A minibinder against a MarR family regulator from Mesorhizobium

The target is a DNA-binding transcriptional regulator of the MarR family from Mesorhizobium, possibly a single domain of it. Its sequence is: MATSTEVLQTKTEDLLIGALLRVPAQAIQRRLIKELNAAGFDELRLPHMAVLQFPGPDGARPGTIAERAGMSKQAINQLLSSLEGYGYLVRSDIPGEGSARVVRSTERGHAAFWKMVDILHDIEEEWRAELGPERFAQLKALLFVVWDSPLAR

The site is largely helical. It includes a stretch from L52 to P57, a helix bearing H110, F113, W114, V117, D118 and H121, the charged neighbors E67 and R68, and the aromatic pair F144 and W147.

The binder has 83 residues and meets this surface with its first and third helices. It starts as: HGPSPAVKELRDIIEPYQSHGKHYIREKLKTTKSKKAKKAFEKAEKRLKELKKAYEENKDDKDALAEVASGLSALLKEIHKIQ

Folding the sequences together gives this model.
């Protein structure tokens, strides 16, 4: 049963934008973890998702991963060690750079990445179907404007 | 002194997608026996290289980076469906 735009605006006028953003963001994250676990990546939890995507097969230094995830080096190293122990990541030497190491995705890490991409695209299609292509595109455009505005700094 | 939040986030999306996409295409080019699929992966490899070049040339341009990220997302969806 479709609700007109004016009725929706009246119902949400007094809800704060933070709550409106938090609920769908958390729902996306919960579904991602649930479906990754169901697909055979059953060690993965929400903190791992903050890190797992950054070191592709080409590799990334732990300091770069920490910076990208917005986390301390200590917290990142703990997550990286767990993911290495589960077989998603591996540390390897950088040729000619002494003791410097990069963290690379293993084939299991690569497979988890692709499953994540598939799940995220499924979510996109479901949102597009629920809101309609035009409203969904408008929502994304407005969020992107905020993304690069003083509001996001 | 670092890039804007938008530029940083776009780079963080682009770089792993490039790395995983490159690996996937290279492995599929080694193992795919279908002539049609192999041609599709070769076309995807060319597109990926174009997106990488656009990324390297526009690292601080938010709008150009958004186009690169969007192109990568579409490319990865497309190549993962080639069988």
């Amino acid at each position: 049963m479709a609700t007109s735009t004016e009725v929706l605006q009246t119902k949400t006028e007094d809800l704060l934008i933070g709550a409106l953003l938090r609920v769908p963001a958390q729902a996306i994250q919960r579904r991602l973890i649930k479906e990754l676990n169901a697909a055979g990546f059953d060690e993965l939890r929400l903190p791992h998702m903050a890190v797992l995507q950054f070191p592709g097969p080409d590799g990334a230094r732990p300091g770069t991963i920490a910076e990208r995830a917005g986390m301390s080096k200590q917290a990142i190293n703990q997550l990286l060690s767990s993911l290495e122990g589960y077989g998603y990541l591996v540390r390897s030497d950088i040729p000619g750079e002494g003791s410097a190491r990069v963290v690379r995705s293993t084939e299991r890490g690569h497979a988890a990445f692709w499953k994540m991409v598939d799940i995220l695209h499924d979510i996109e299609e479901e949102w597009r179907a629920e809101l309609g292509p035009e409203r969904f595109a408008q929502l994304k455009a407005l969020l992107f404007v905020v993304w690069d505005s003083p509001l996001a700094r | 002194h670092g890039p804007s939040p938008a530029v940083k986030e776009l780079r963080d999306i682009i770089e792993p997608y490039q790395s995983h996409g490159k690996h996937y295409i290279r492995e599929k080019l080694k193992t795919t026996k279908s002539k049609k699929a192999k041609k599709a992966f070769e076309k995807a490899e060319k597109r990926l290289k174009e997106l990488k070049k656009a990324y390297e040339e526009n690292k601080d341009d938010k709008d150009a980076l958004a186009e690169v990220a969007s192109g990568l997302s579409a490319l990865l969806k497309e190549i993962h469906k080639i069988q």

All structures and binding outcomes here are computational predictions, and none comes from an experiment. Each trial alters the template, meaning the best design so far, and is compared with it.

The first trial is E9L, and the predicted verdict is an impaired binder. In helix 1, glutamate and leucine both lie against the target's W147, so the contacts do not explain the decline. E9 stays.

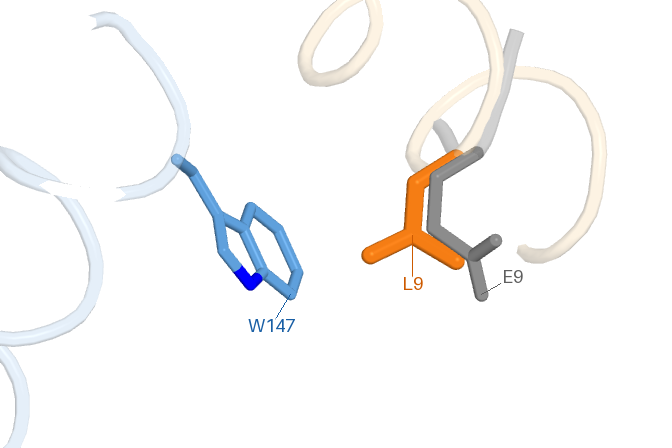
E9L beside the target's W147, with the old side chain gray, the new one orange and target residues blue. These views use one predicted model apiece and draw its polar contacts as dashes; some don't hold up in repeat predictions, and the text doesn't count them.

For H20W/S73L, the predicted affinity improves. In helix 1, H20 rests against the target's G56, P57, H110 and F113 and hydrogen-bonds to H110. Tryptophan keeps those neighbors, reaches S105 and hydrogen-bonds to the backbone of Q53 instead. In helix 3, S73 only grazes the target's H121, whereas L73 hydrogen-bonds to it through its backbone. The larger ring plausibly fills its niche better, but neither substitution is tested alone. Both enter the template.

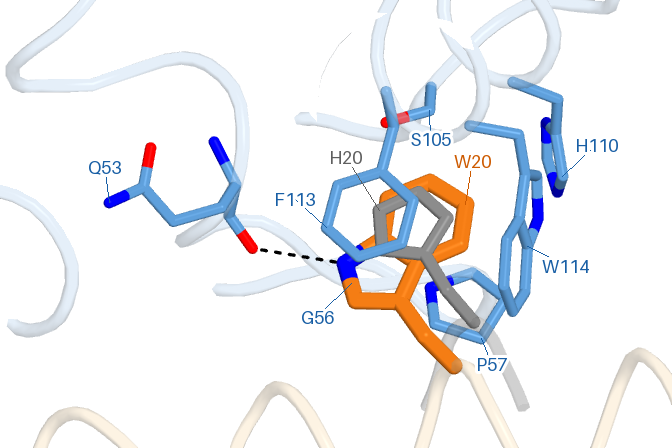
H20W among the target's Q53, G56, P57, S105, H110, F113 and W114.

The expected outcome of H80R is a gain in binding. Near the end of helix 3, histidine touches the target's W114 and hydrogen-bonds to D118. Arginine retains the W114 contact and forms a salt bridge with D118, while the binder's W20 also comes to touch W114. A long, positive side chain seems well matched to an aromatic ring beside a carboxylate. R80 is carried forward.

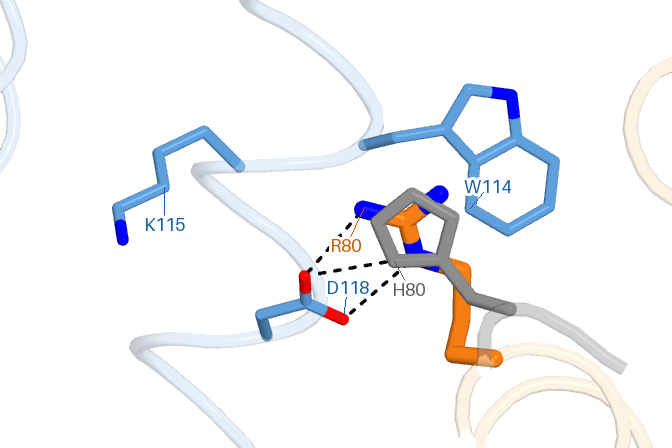
H80R with the target's W114, K115 and D118.

P16T is predicted to give an equivalent binder. Proline in helix 1 lies against the target's F54, and threonine against Q53. Some nearby contacts lapse, including that of the binder's D12 with the target's R68, at no evident net cost. The template keeps P16.

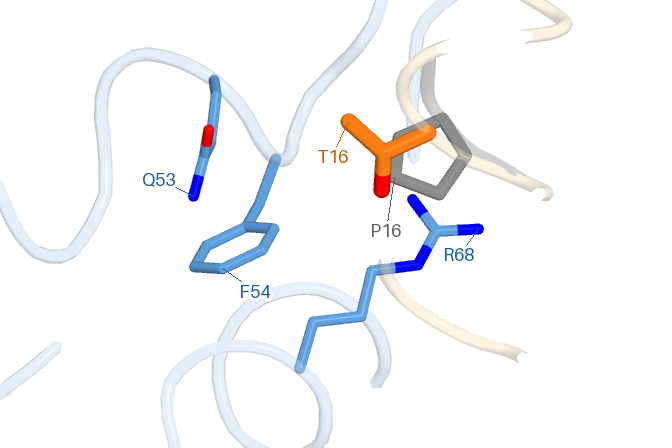
P16T near the target's Q53, F54 and R68.

With L10Y, the computed affinity declines. Both side chains reach from helix 1 to the target's F144 and W147, but with tyrosine present the binder's A6 loses W147 and its A66 loses F144. The bulkier ring may hold its neighbors away from this aromatic patch. L10 is retained.

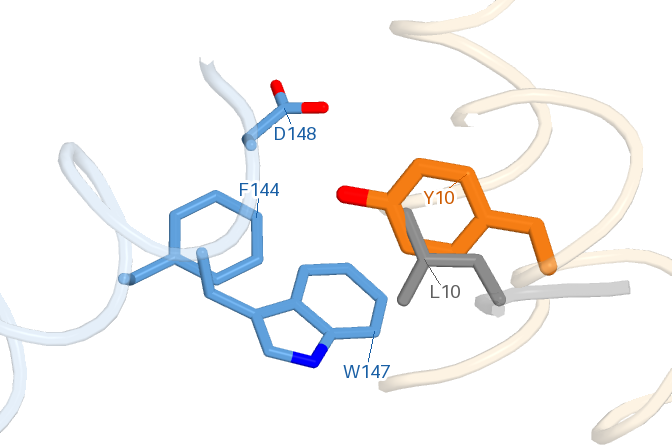
L10Y with the target's F144, W147 and D148.

Y17F brings no real change in predicted binding. Removing the hydroxyl from this helix 1 residue costs a hydrogen bond to the target's Q53, while the ring still meets Q53 and F113. That bond therefore appears to contribute little. Y17 remains.

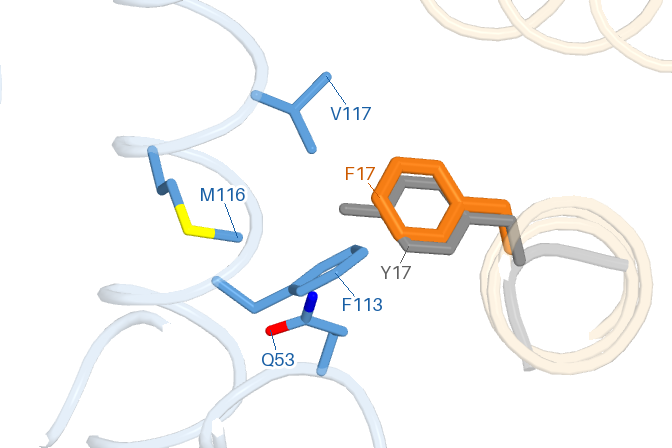
Y17F with the target's Q53, F113, M116 and V117.

For R80W, the modelled verdict is a severely impaired binder. Tryptophan touches the target's W114 and D118 but cannot reproduce arginine's salt bridge. The binder's W20 also loses W114, and its Y17 loses the hydrogen bond to the target's Q53. Since both histidine and arginine make a polar interaction with D118, covering that carboxylate with a bulky, neutral ring is a likely source of the penalty. R80 stays.

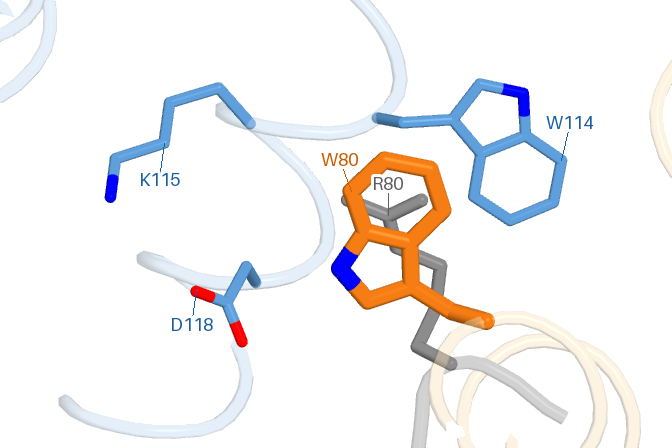
R80W with the target's W114, K115 and D118.

With G21A, the predicted affinity holds steady. Glycine and alanine alike sit at the fringe of the target's W114, so the added methyl group on helix 1 finds little to engage. The template is unchanged.

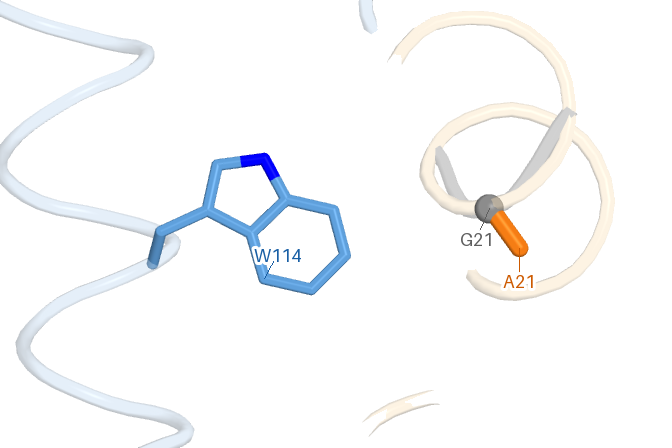
G21A near the target's W114.

The computed outcome of W20D/H23S is a large loss of binding. In the template, W20 spans the target's surface from Q53 to W114, and H23, a helical turn away, lies against P57 and H110. The variant cannot be placed reliably on the target, so its contacts are unknown. Replacing both rings with short polar groups, one of them charged, presumably strips away much of the packing, though the blame cannot be divided. Neither substitution is kept.

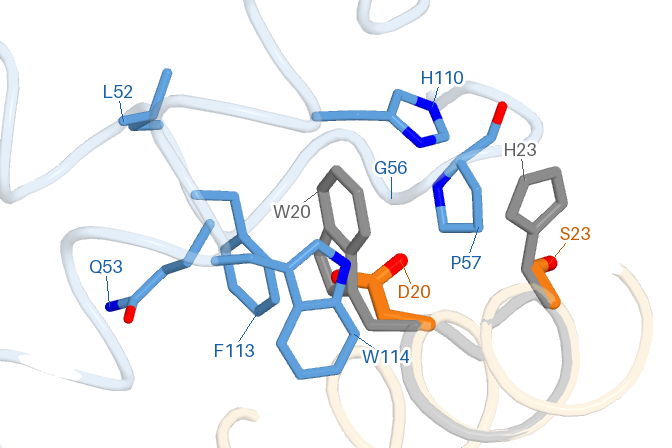
W20D/H23S laid onto the template's pose, with the target's L52, Q53, G56, P57, H110, F113 and W114.

K77F is predicted to yield an improved binder. Lysine in helix 3 runs along the target's H121 and forms a salt bridge with E125. Phenylalanine gives up the bridge, keeps H121 and adds V117, while the binder's L73 loses its backbone hydrogen bond to H121. Covering the nonpolar valine appears to be worth more than these polar interactions. F77 joins the template.

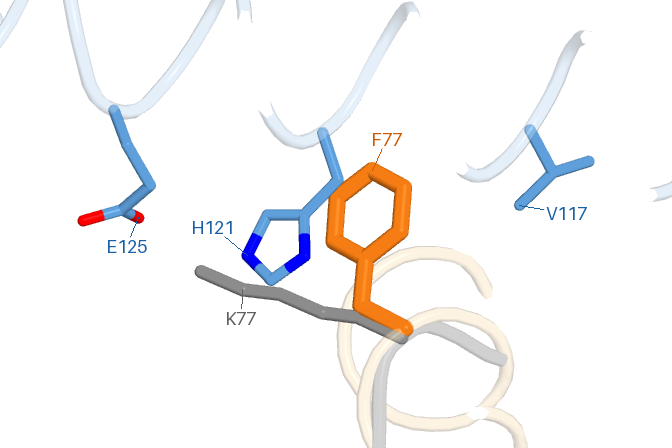
K77F with the target's V117, H121 and E125.

For L76Y/F77S, the expected affinity falls. Tyrosine at 76 meets the target's W114 just as leucine does, whereas serine at 77 still touches H121 but no longer reaches V117. This fits a need for nonpolar bulk at 77, although the tyrosine may share responsibility. The template keeps L76 and F77.

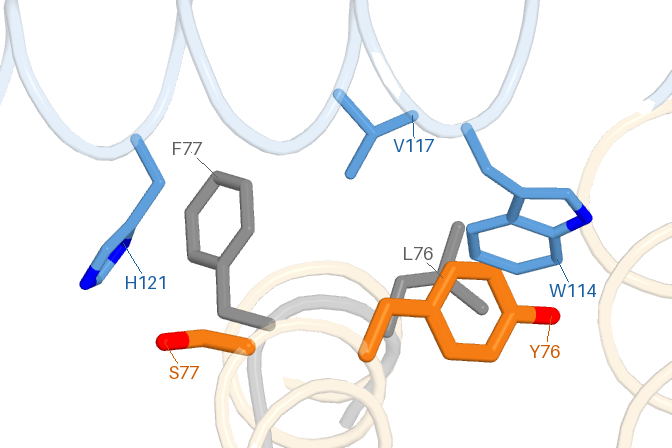
L76Y/F77S with the target's W114, V117 and H121.

W20F/L76A leaves predicted binding essentially as it was. Phenylalanine covers the same target residues as tryptophan, without the hydrogen bond to the Q53 backbone, and alanine at 76 still touches the target's W114. Unless the effects offset each other, neither that bond nor the full leucine side chain is essential. The pair is not adopted.

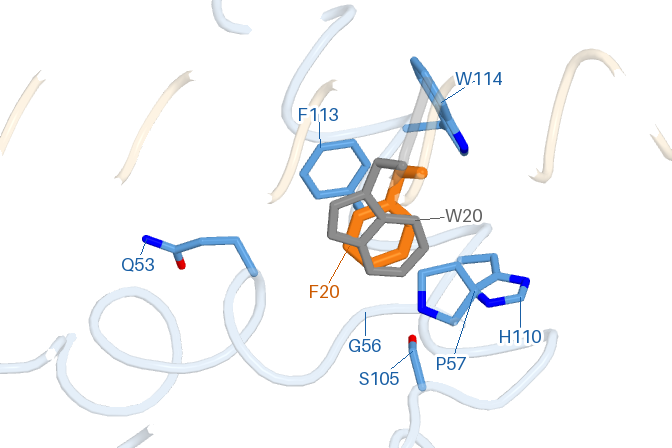
W20F among the target's Q53, G56, P57, S105, H110, F113 and W114.

The modelled verdict on A66N is an equivalent binder. Both residues contact the target's F144 from helix 3, and the binder's E9 gains a hydrogen bond to the target's W147 with no clear benefit. The position seems to tolerate a modest polar group. A66 stays.

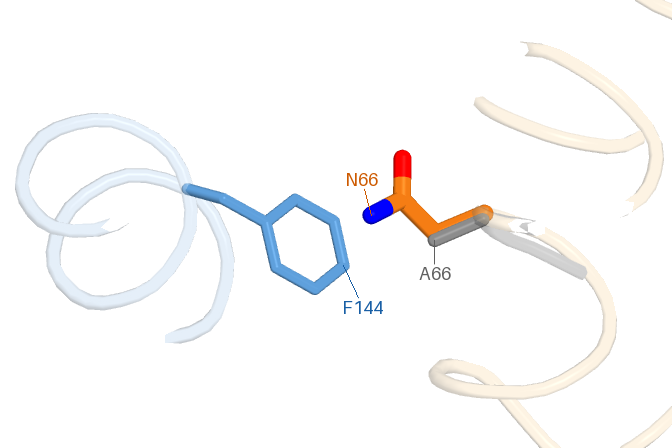
A66N beside the target's F144.

With Y24E, the predicted affinity drops. Glutamate still reaches from helix 1 to the target's W114, but the binder's H23 loses touch with the target's H110. A carboxylate is probably a poorer partner for the indole than an aromatic ring is. Y24 is retained.

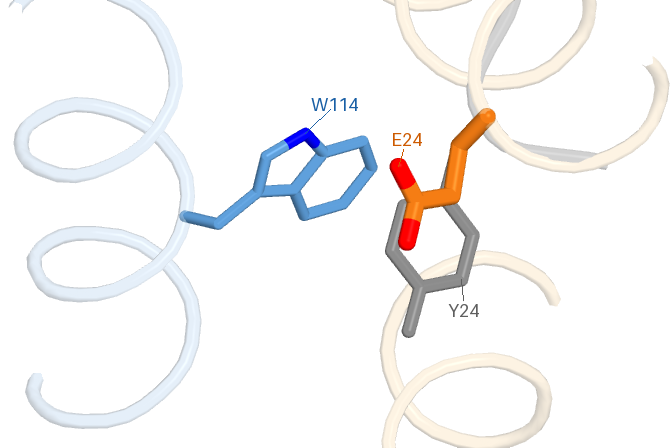
Y24E beside the target's W114.

The expected outcome of W20R/R80K is a steep loss of binding. Arginine at 20 hydrogen-bonds to the target's S105 and H110 and the backbone of L52 and P55, but of tryptophan's packing partners it retains only F113. Lysine at 80 touches the target's W114 yet, despite its charge, makes no salt bridge with D118. Either substitution could be responsible, and the new hydrogen bonds evidently do not compensate. Both are set aside.

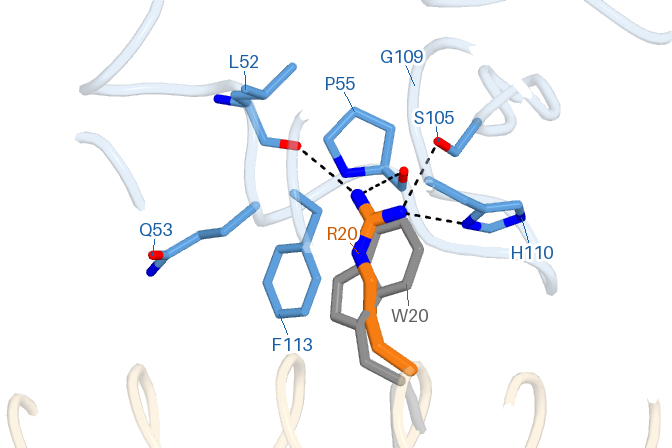
W20R among the target's L52, Q53, P55, S105, G109, H110 and F113.

W20Y/F77R is predicted to give an impaired binder. Tyrosine preserves most of tryptophan's packing and hydrogen-bonds to the target's S105 instead of the Q53 backbone. Arginine at 77 hydrogen-bonds to the target's H121 and restores the salt bridge with E125, but leaves V117. The resemblance to lysine makes position 77 a plausible cause, though the tyrosine cannot be cleared. The template stands.

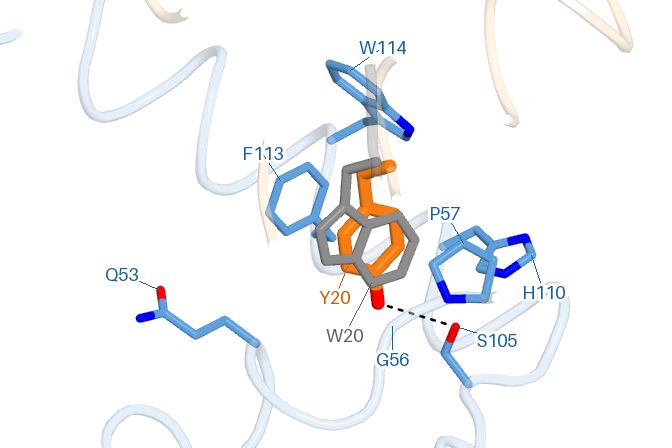
W20Y among the target's Q53, G56, P57, S105, H110, F113 and W114.

The best design overall carries H20W/S73L/K77F/H80R. It is predicted to bind far better than the starting design, and its interface is modelled with confidence. Its sequence is: HGPSPAVKELRDIIEPYQSWGKHYIREKLKTTKSKKAKKAFEKAEKRLKELKKAYEENKDDKDALAEVASGLLALLFEIRKIQ

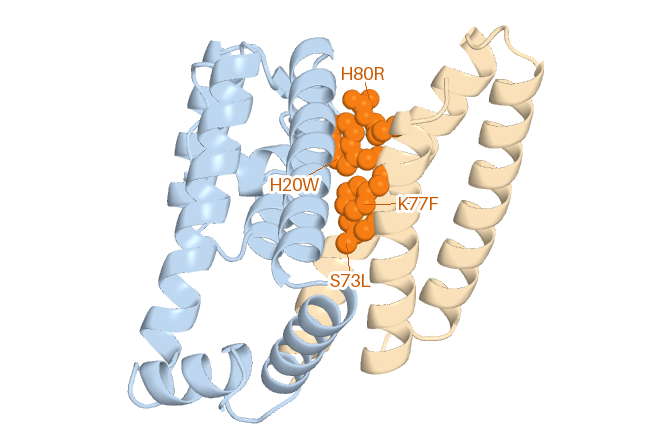
The final complex, with the target pale blue, the binder pale orange and the side chains that differ from the start as orange spheres.

On helix 1, the predictions favor an aromatic ring at binder position 20, between the target's P57, H110, F113 and W114. Tryptophan serves, and phenylalanine appears comparable, whereas the variants with a charge there, each bearing another substitution, fare much worse. Around it they favor keeping H23 and Y24, with either tyrosine or phenylalanine at 17. Toward the target's F144 and W147, they prefer glutamate to leucine at 9 and leucine to tyrosine at 10.

On helix 3, they favor phenylalanine at 77, covering the target's V117 and H121, over a positive residue paired with E125. At 80 they favor arginine, lying against the target's W114 and bridging to D118; tryptophan is to be avoided there, and lysine does not reproduce the bridge. L73 accompanies a predicted gain, but its own contribution is unknown. Binder positions 16, 21 and 66, and probably 76, tolerate the modest changes tried. Across the site, the predictions favor broad ring packing and a well-placed salt bridge to D118 over simply adding polar contacts.